# Tuning a nanobody against a galactoside O-acetyltransferase

A phenylalanine sits on a loop of this target, offering a greasy ring just beyond a helix dotted with acidic side chains. The target is a galactoside O-acetyltransferase from Erysipelotrichales, possibly just one domain of it, and the binder is a nanobody. All structures and binding effects here are computed, and none was measured in an experiment.

Target sequence: MNIFERLKSGEAIHMRKDKAYQTTALAEMNRCRKLCFTINHSEPDNDLLGSLEQELFSQSMSFSSYFTPPFQVDFGCQMTIGEHVFANHGLICMSAGGITLEAGVMLGPNVSLLTVNHDFNDLQIICCKPTVIKKGAWLGANVTVLPVLRFMKARLLAAAA

Starting nanobody: QVQLVETGGGLVQPGGSLRLSCAASGFTFSKSILGWARQVPGKGLEWVSYISIRDFTRYQDSVKGRFTISRDNAKSTVYLQMNSLKPEDTAVYYCATFKFDIPGPLELDSWGQGTQVTVSS

Modelled complex:
Amino acid sequence: MNIFERLKSGEAIHMRKDKAYQTTALAEMNRCRKLCFTINHSEPDNDLLGSLEQELFSQSMSFSSYFTPPFQVDFGCQMTIGEHVFANHGLICMSAGGITLEAGVMLGPNVSLLTVNHDFNDLQIICCKPTVIKKGAWLGANVTVLPVLRFMKARLLAAAA
Amino acid sequence: QVQLVETGGGLVQPGGSLRLSCAASGFTFSKSILGWARQVPGKGLEWVSYISIRDFTRYQDSVKGRFTISRDNAKSTVYLQMNSLKPEDTAVYYCATFKFDIPGPLELDSWGQGTQVTVSS
């Protein structure tokens, strides 16, 4: 299995010792950091921003979907974004464990989607779990989604209390 | 004023190859999303491939691995190299520009007259 499949599987990965993490995964994080910087500092030209987001997510983002800058995604290749998905500004994706946004998902401003857990006894070890936001779900402003949560179609979460 | 002129179509046997070319004018080529759409007989217009303003490419699943899109900004020309052609690739192929209608989808914007590609024994 490649490093991205291993991350999605929840395999314990030592970030400093795993050779594939140190090379391939960090290269992907760096690619995404550069693309997000460019997106977040670009003029709001639809064709430029749309093209940059397609480059960030490759074929994993539907043409009908869009994240409003600014946003940050750590692992663009670990995102799956269905048709008619819209995220308002301020999205944070720690996507090493895989994030799936099914068709029609709407994300309010400043939502955080997390997939990474650190080992309690060694913080350099991560165990990831995928996050799936189910078809038609609508997440309100400032919602933080922890690993392993699933959201059903057309459900709305209140802002975190 | 936008002009897109396709060439390179023709009759080819299954497994053969063709290279389509599209000469473009009337717009800023290097800042445009270019691509190809096709009209299959008895079906609607479908996208085939595009190349972004940053030269990122995407392909319809049915042509992935067989077709390659490229462009030459200095010549304002976009190409489609079509290999391992199948009878189901028979269509009129249109060179096209695409636009993102944010928050909506990527849409076909302008297109040329088309060039016929026929894959038959």
């Amino acid at each position: 299995m490649n490093i991205f499949e291993r991350l999605k599987s929840g395999e314990a990965i030592h970030m400093r010792k795993d050779k594939a993490y140190q090379t391939t995964a960090l290269a992907e994080m760096n690619r995404c950091r550069k693309l997000c910087f460019t997106i977040n500092h670009s003029e709001p030209d639809n064709d430029l921003l749309g093209s940059l987001e397609q480059e960030l997510f490759s074929q994993s983002m539907s043409f009908s979907s869009y994240f409003t800058p600014p946003f940050q995604v750590d692992f663009g290749c670990q995102m799956t974004i269905g048709e008619h998905v819209f995220a308002n500004h301020g999205l944070i994706c720690m996507s090493a464990g895989g994030i799936t946004l099914e068709a029609g998902v709407m994300l309010g401003p400043n939502v955080s989607l997390l997939t990474v857990n650190h080992d309690f006894n060694d913080l350099q070890i991560i165990c990831c779990k995928p996050t799936v936001i189910k078809k038609g779900a609508w997440l309100g402003a400032n919602v933080t989604v922890l690993p392993v949560l699933r959201f059903m179609k057309a459900r709305l979460l209140a802002a975190a209390a | 004023q936008v002009q897109l002129v396709e060439t390179g179509g023709g009759l080819v046997q299954p497994g053969g190859s063709l290279r389509l070319s599209c000469a473009a004018s009337g717009f800023t080529f290097s800042k445009s999303i270019l691509g190809w759409a096709r009209q299959v007989p008895g079906k609607g217009l479908e996208w085939v491939s595009y190349i972004s303003i940053r030269d990122f490419t995407r392909y319809q699943d049915s042509v992935k691995g067989r077709f390659t899109i490229s462009r030459d900004n200095a010549k304002s020309t976009v190409y489609l190299q079509m290999n391992s052609l199948k009878p189901e690739d028979t269509a009129v192929y249109y060179c096209a520009t695409f636009k993102f209608d944010i928050p909506g989808p990527l849409e076909l914007d302008s297109w040329g007259q088309g060039t016929q590609v026929t894959v038959s024994s």

Numbering runs sequentially along each chain, with no antibody scheme. That phenylalanine is the target's Phe63, initially met by the binder's Trp47, Tyr50, Arg58 and Leu106. On the helix, the target's Asp47 and Glu55 form salt bridges with the binder's Lys99 and Arg54, respectively.

Every substitution is in the nanobody, and each variant is compared with the parent sequence, the best design so far.

1. What happens when CDR3 changes isoleucine 102 to arginine and glutamate 107 to arginine? Result: computed binding goes up, and this becomes the parent sequence. Ile102 lies against the target's Asn46 and Tyr66. Arg102 keeps both, reaches Leu49 and Gly50, forms a salt bridge with Glu53 and hydrogen-bonds to the Phe67 backbone. Position 107 makes no lasting contact either way, and the binder's Leu106 loses a backbone hydrogen bond to the target's Phe63. Arginine's reach and charge plausibly explain the gain, though neither substitution is tested alone.

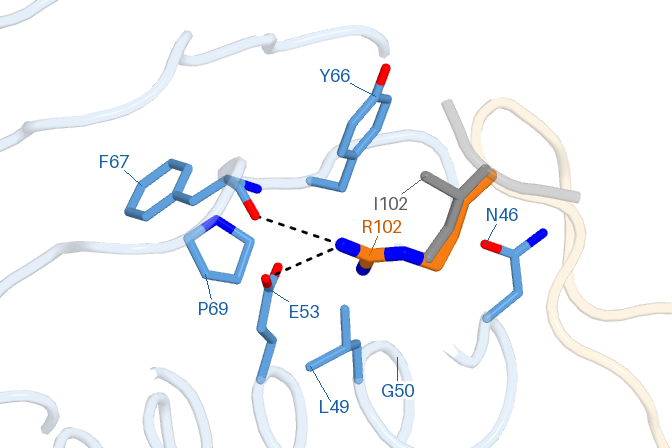
Isoleucine 102 to arginine near the target's Glu53, Tyr66 and Phe67, with the old side chain gray, the new one orange and target residues blue. Only one of the repeated predictions is pictured each time, with dashes for its possible hydrogen bonds; the discussion ignores those that don't recur across predictions.

2. How does the binder respond to serine 52 to glycine in CDR2, with proline 103 to serine in CDR3? Result: the variant comes out far behind in the prediction. Position 52 loses its faint touch on the target's Ser51, and position 103 leaves Tyr66 to graze His84. The binder's Arg102 also loses its salt bridge to the target's Glu53, perhaps because the neighboring proline helps aim it.

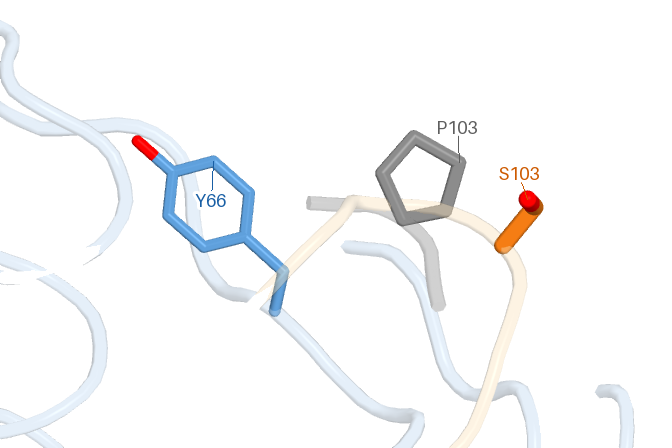
Proline 103 to serine, shown with the target's Tyr66.

3. What about lysine 99 to glycine and arginine 102 to tyrosine, both in CDR3? Result: the pair is predicted to be severely damaging. No reliable binding arrangement emerges. Neither replacement can supply the positive charge that pairs with the target's Asp47 and Glu53 in the parent sequence, a likely cause.

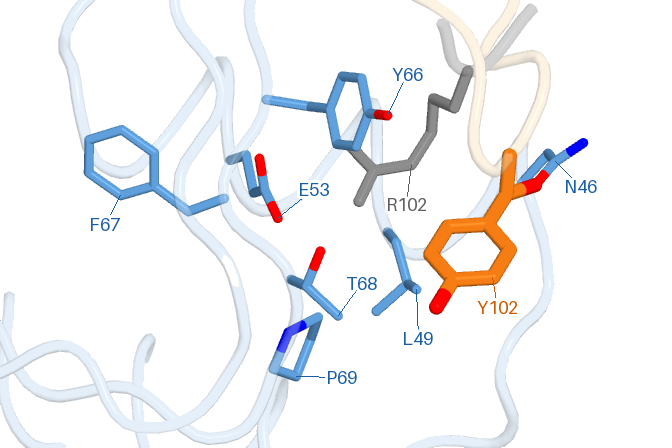
Arginine 102 to tyrosine, with the target's Asn46, Glu53 and Tyr66.

4. What follows from arginine 58 to methionine in CDR2 and arginine 102 to glycine in CDR3? Result: the variant is inferior by the score. Met58 still rests on the target's Gln59 and Phe63 but gives up hydrogen bonds to Gln54 and the Met61 backbone. Gly102 merely brushes the target's Asn46, abandoning arginine's whole network, which looks like the greater loss.

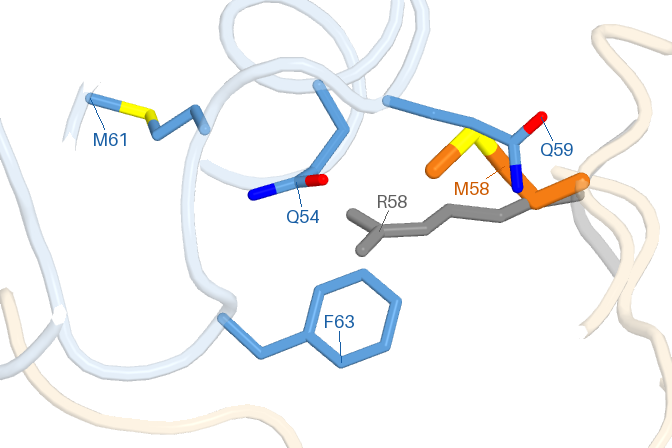
Arginine 58 to methionine among the target's Gln54, Gln59, Met61 and Phe63.

5. How does CDR2 fare with serine 52 to phenylalanine and arginine 58 to leucine? Result: computed binding goes down. The nanobody adopts a different pose. Phe52 lands on the target's His84, Phe86, Gly104 and Met106, while Leu58 leaves the Phe63 region for Ala103 and Lys135. The added hydrophobic bulk may favor another patch without improving the overall fit.

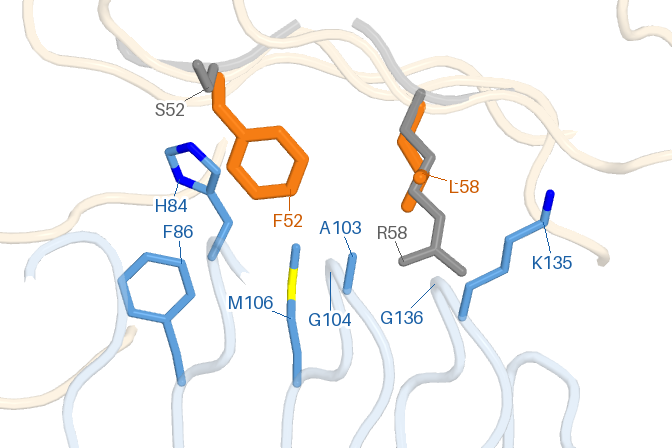
Arginine 58 to leucine and serine 52 to phenylalanine near the target's His84, Phe86, Ala103 and Lys135, with the old binder overlaid on the new pose.

6. What comes of tyrosine 50 to aspartate in CDR2 and arginine 102 to threonine in CDR3? Result: the prediction puts this variant far behind. Asp50 loses tyrosine's contact with the target's Phe63 and brings negative charge toward an acidic site. Thr102 hydrogen-bonds to the target's Asn46, but is short and uncharged, so the Glu53 salt bridge disappears. Either substitution could contribute.

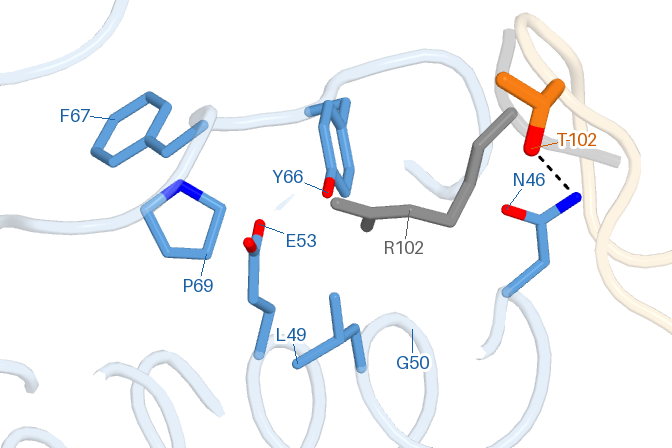
Arginine 102 to threonine beside the target's Asn46, Glu53 and Tyr66.

7. What is the effect of serine 52 to glutamine in CDR2 and glycine 104 to asparagine in CDR3? Result: computed binding drops sharply. The complex cannot be modelled with confidence. In the parent sequence, Ser52 only skims the target's Ser51, and Gly104 skims Phe63 and Ser64. Such light contacts do not explain the drop, though larger side chains may crowd the interface or distort a loop.

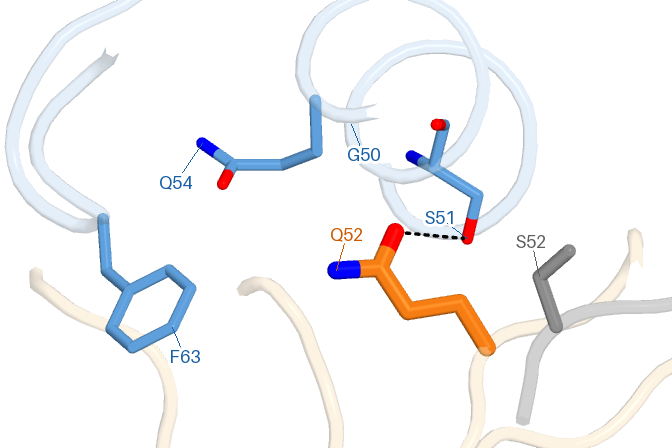
Serine 52 to glutamine, with the target's Ser51, Gln54 and Phe63.

8. Where do isoleucine 33 to serine in CDR1 and phenylalanine 100 to threonine in CDR3 lead? Result: the variant is inferior by the score. Ser33 gives up isoleucine's packing against the target's Asp47. Thr100 keeps the backbone hydrogen bond to that aspartate and adds one to the Asn46 backbone, but loses the ring's coverage of Gly50, Ser51, Gln54 and Phe63. The binder's Arg102 also parts from the target's Glu53. The added polar contact apparently cannot repay these losses.

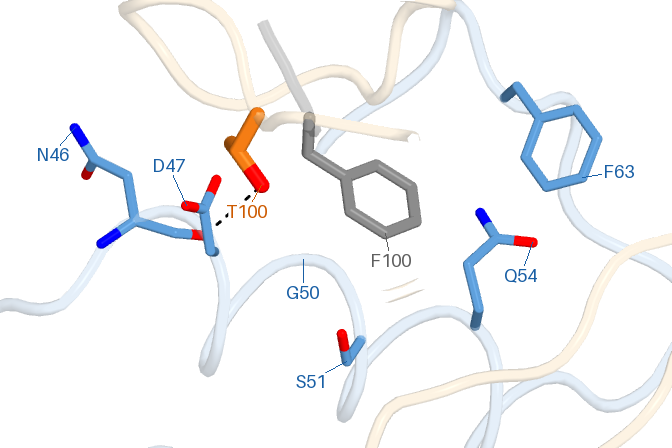
Phenylalanine 100 to threonine, with the target's Asn46, Asp47, Gln54 and Phe63.

9. What does arginine 54 to methionine in CDR2 do alongside glycine 104 to serine in CDR3? Result: the combination is predicted to be highly damaging. No dependable pose is found. In the parent sequence, Arg54 lies on the target's Leu52 and pairs with Glu55. Methionine could mimic the packing but not the charge, while serine may constrain the glycine's loop.

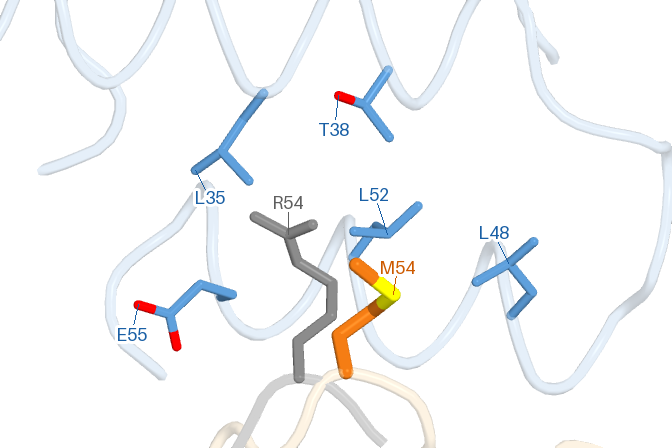
Arginine 54 to methionine near the target's Leu48, Leu52 and Glu55.

10. How do tyrosine 59 to threonine in CDR2 and phenylalanine 100 to asparagine in CDR3 compare? Result: the variant is markedly inferior by the score. Its placement on the target is uncertain. Tyr59 has only a glancing contact with the target's Gln59 to lose, so suspicion falls on replacing Phe100, whose ring spans the helix and Phe63, with a small polar amide.

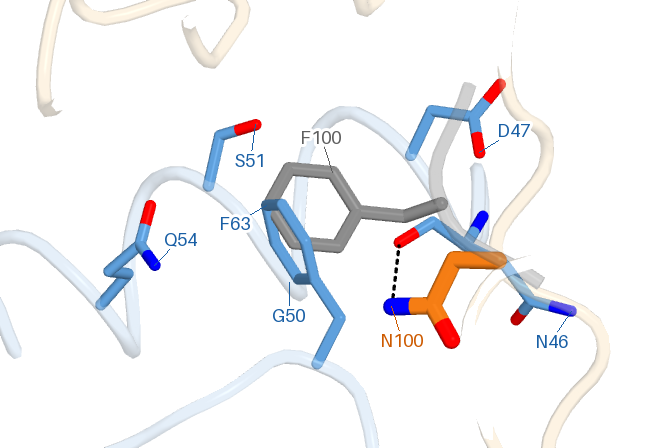
Phenylalanine 100 to asparagine, with the target's Asp47, Gly50, Gln54 and Phe63.

11. What if isoleucine 33 to asparagine in CDR1 accompanies glycine 104 to serine in CDR3? Result: it comes out behind in the prediction. Asn33 only grazes the target's Asp47, where isoleucine packs firmly, and Ser104 stays in light contact with Phe63. Because Ser104 is compatible with a bound pose here, the larger drop in variant 9 probably involves losing the binder's Arg54.

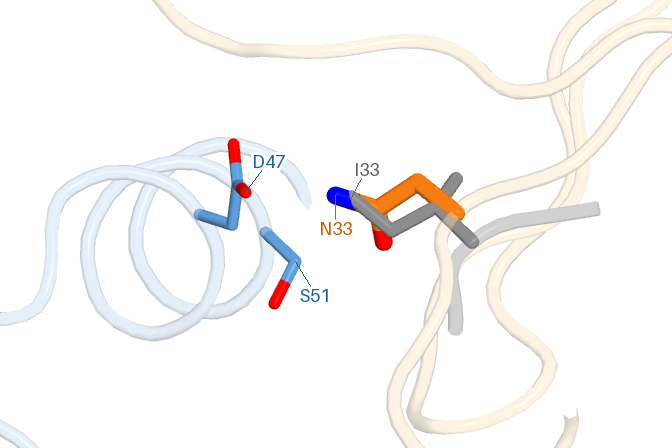
Isoleucine 33 to asparagine beside the target's Asp47 and Ser51.

12. What happens with threonine 57 to valine in CDR2 and proline 105 to glycine in CDR3? Result: the pair is predicted to be advantageous, and the parent sequence takes on both. Val57 keeps threonine's backbone hydrogen bond to the target's Gln59, which the binder's Phe56 now also contacts. Gly105 brushes the target's Phe63 and Ser64, where proline has no stable contact. These small shifts do not clearly explain the gain, though glycine may let the loop settle.

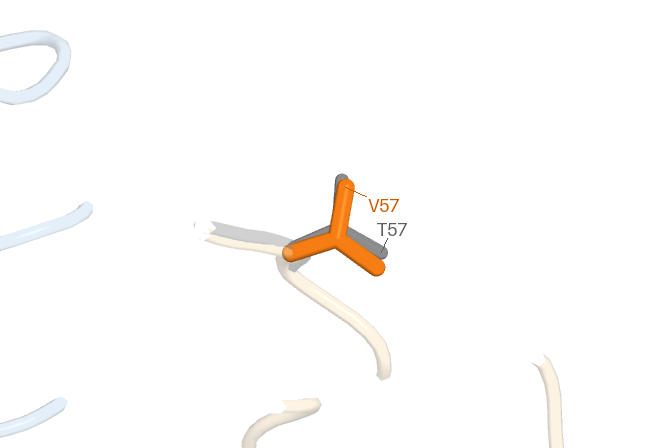
Threonine 57 to valine, with no target residue near enough to draw.

13. What about tyrosine 50 to histidine in CDR2 with leucine 106 to threonine in CDR3? Result: computed binding falls steeply. Both replacements still lie against the target's Phe63, although the binder's Arg102 slips off the target's Leu49. The contacts say little about so large a drop. Two more polar neighbors may simply suit the phenylalanine poorly.

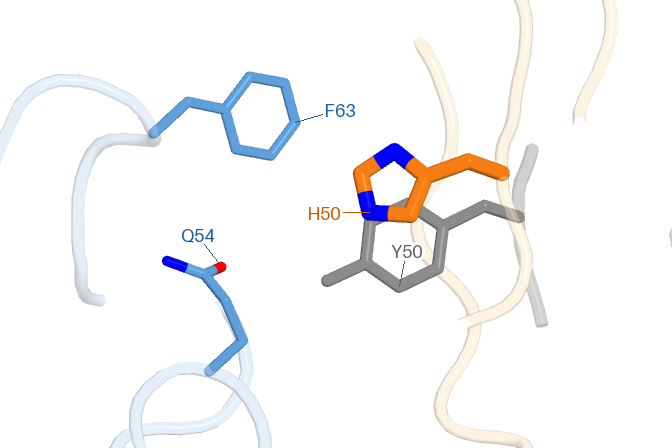
Tyrosine 50 to histidine, with the target's Gln54 and Phe63.

14. How does CDR2 respond to tyrosine 50 to threonine and arginine 58 to methionine? Result: the variant is superior by the score and becomes the parent sequence. Thr50 withdraws from the target's Phe63. Met58 trades a hydrogen bond to the target's Gln54 for packing against it, while keeping Gln59 and Phe63. The backbone hydrogen bond to the target's Gln59 passes from the binder's Val57 to Tyr59. A smaller neighbor may give methionine room, and its presence here suggests that variant 4 suffers mainly from losing Arg102.

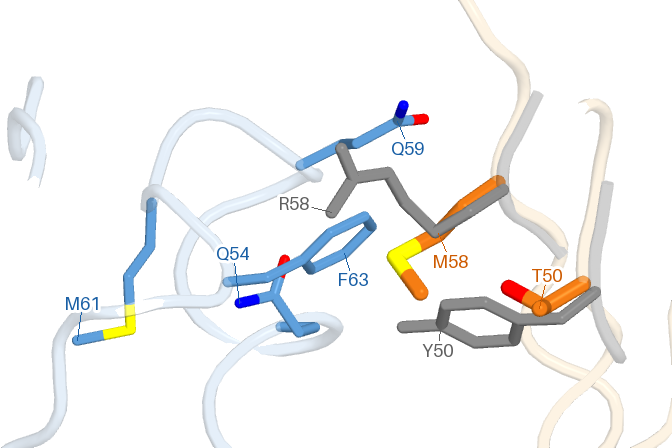
Arginine 58 to methionine and tyrosine 50 to threonine, with the target's Gln54, Gln59, Met61 and Phe63.

15. What results from valine 57 to phenylalanine in CDR2 and glycine 105 to alanine in CDR3? Result: the variant lands far behind in the prediction. Both positions remain marginal contacts, near the target's Gln59 and Phe63, respectively. However, the binder's Phe100 leaves the target's Gln54 and Phe63, and Arg102 leaves Asn46. The added bulk may shift CDR3 indirectly.

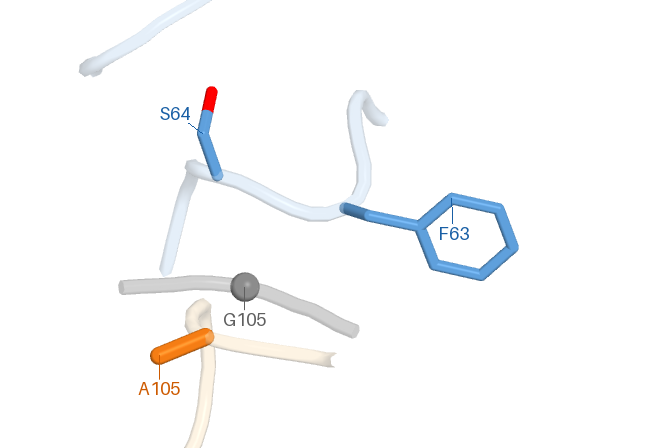
Glycine 105 to alanine beside the target's Phe63 and Ser64.

The best design is variant 14, which carries Thr50, Val57, Met58, Arg102, Gly105 and Arg107. It comes out far ahead of the starting nanobody in the prediction, with a confidently modelled interface.

Final nanobody: QVQLVETGGGLVQPGGSLRLSCAASGFTFSKSILGWARQVPGKGLEWVSTISIRDFVMYQDSVKGRFTISRDNAKSTVYLQMNSLKPEDTAVYYCATFKFDRPGGLRLDSWGQGTQVTVSS

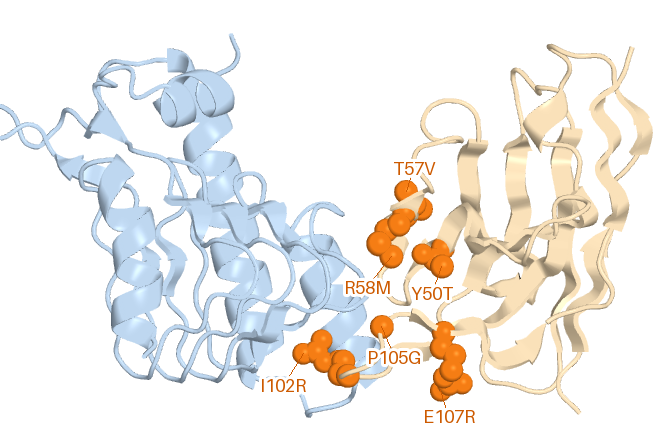
The final complex, with the target pale blue, the binder pale orange and side chains that differ from the start as orange spheres.

What does this target want? Since substitutions come in pairs, individual preferences are inferences. Along the helix, the predictions favor long, positive side chains: the binder's Lys99, Arg102 and Arg54 meet the target's Asp47, Glu53 and Glu55, respectively. They also favor hydrophobic cover from the binder's Ile33, Phe56 and especially Phe100, which reaches from the helix to the loop.

Around the target's Phe63, the favored partners are the binder's Trp47, Met58, Phe100 and Leu106, while position 50 can be a small, neutral threonine alongside Met58. The predictions lean toward keeping the binder's Ser52, Pro103, Gly104 and Gly105, perhaps for fit and loop shape. They argue against removing the salt bridges, putting polar residues at binder positions 33, 100 or 106, and adding bulk at 52, 104 or 105.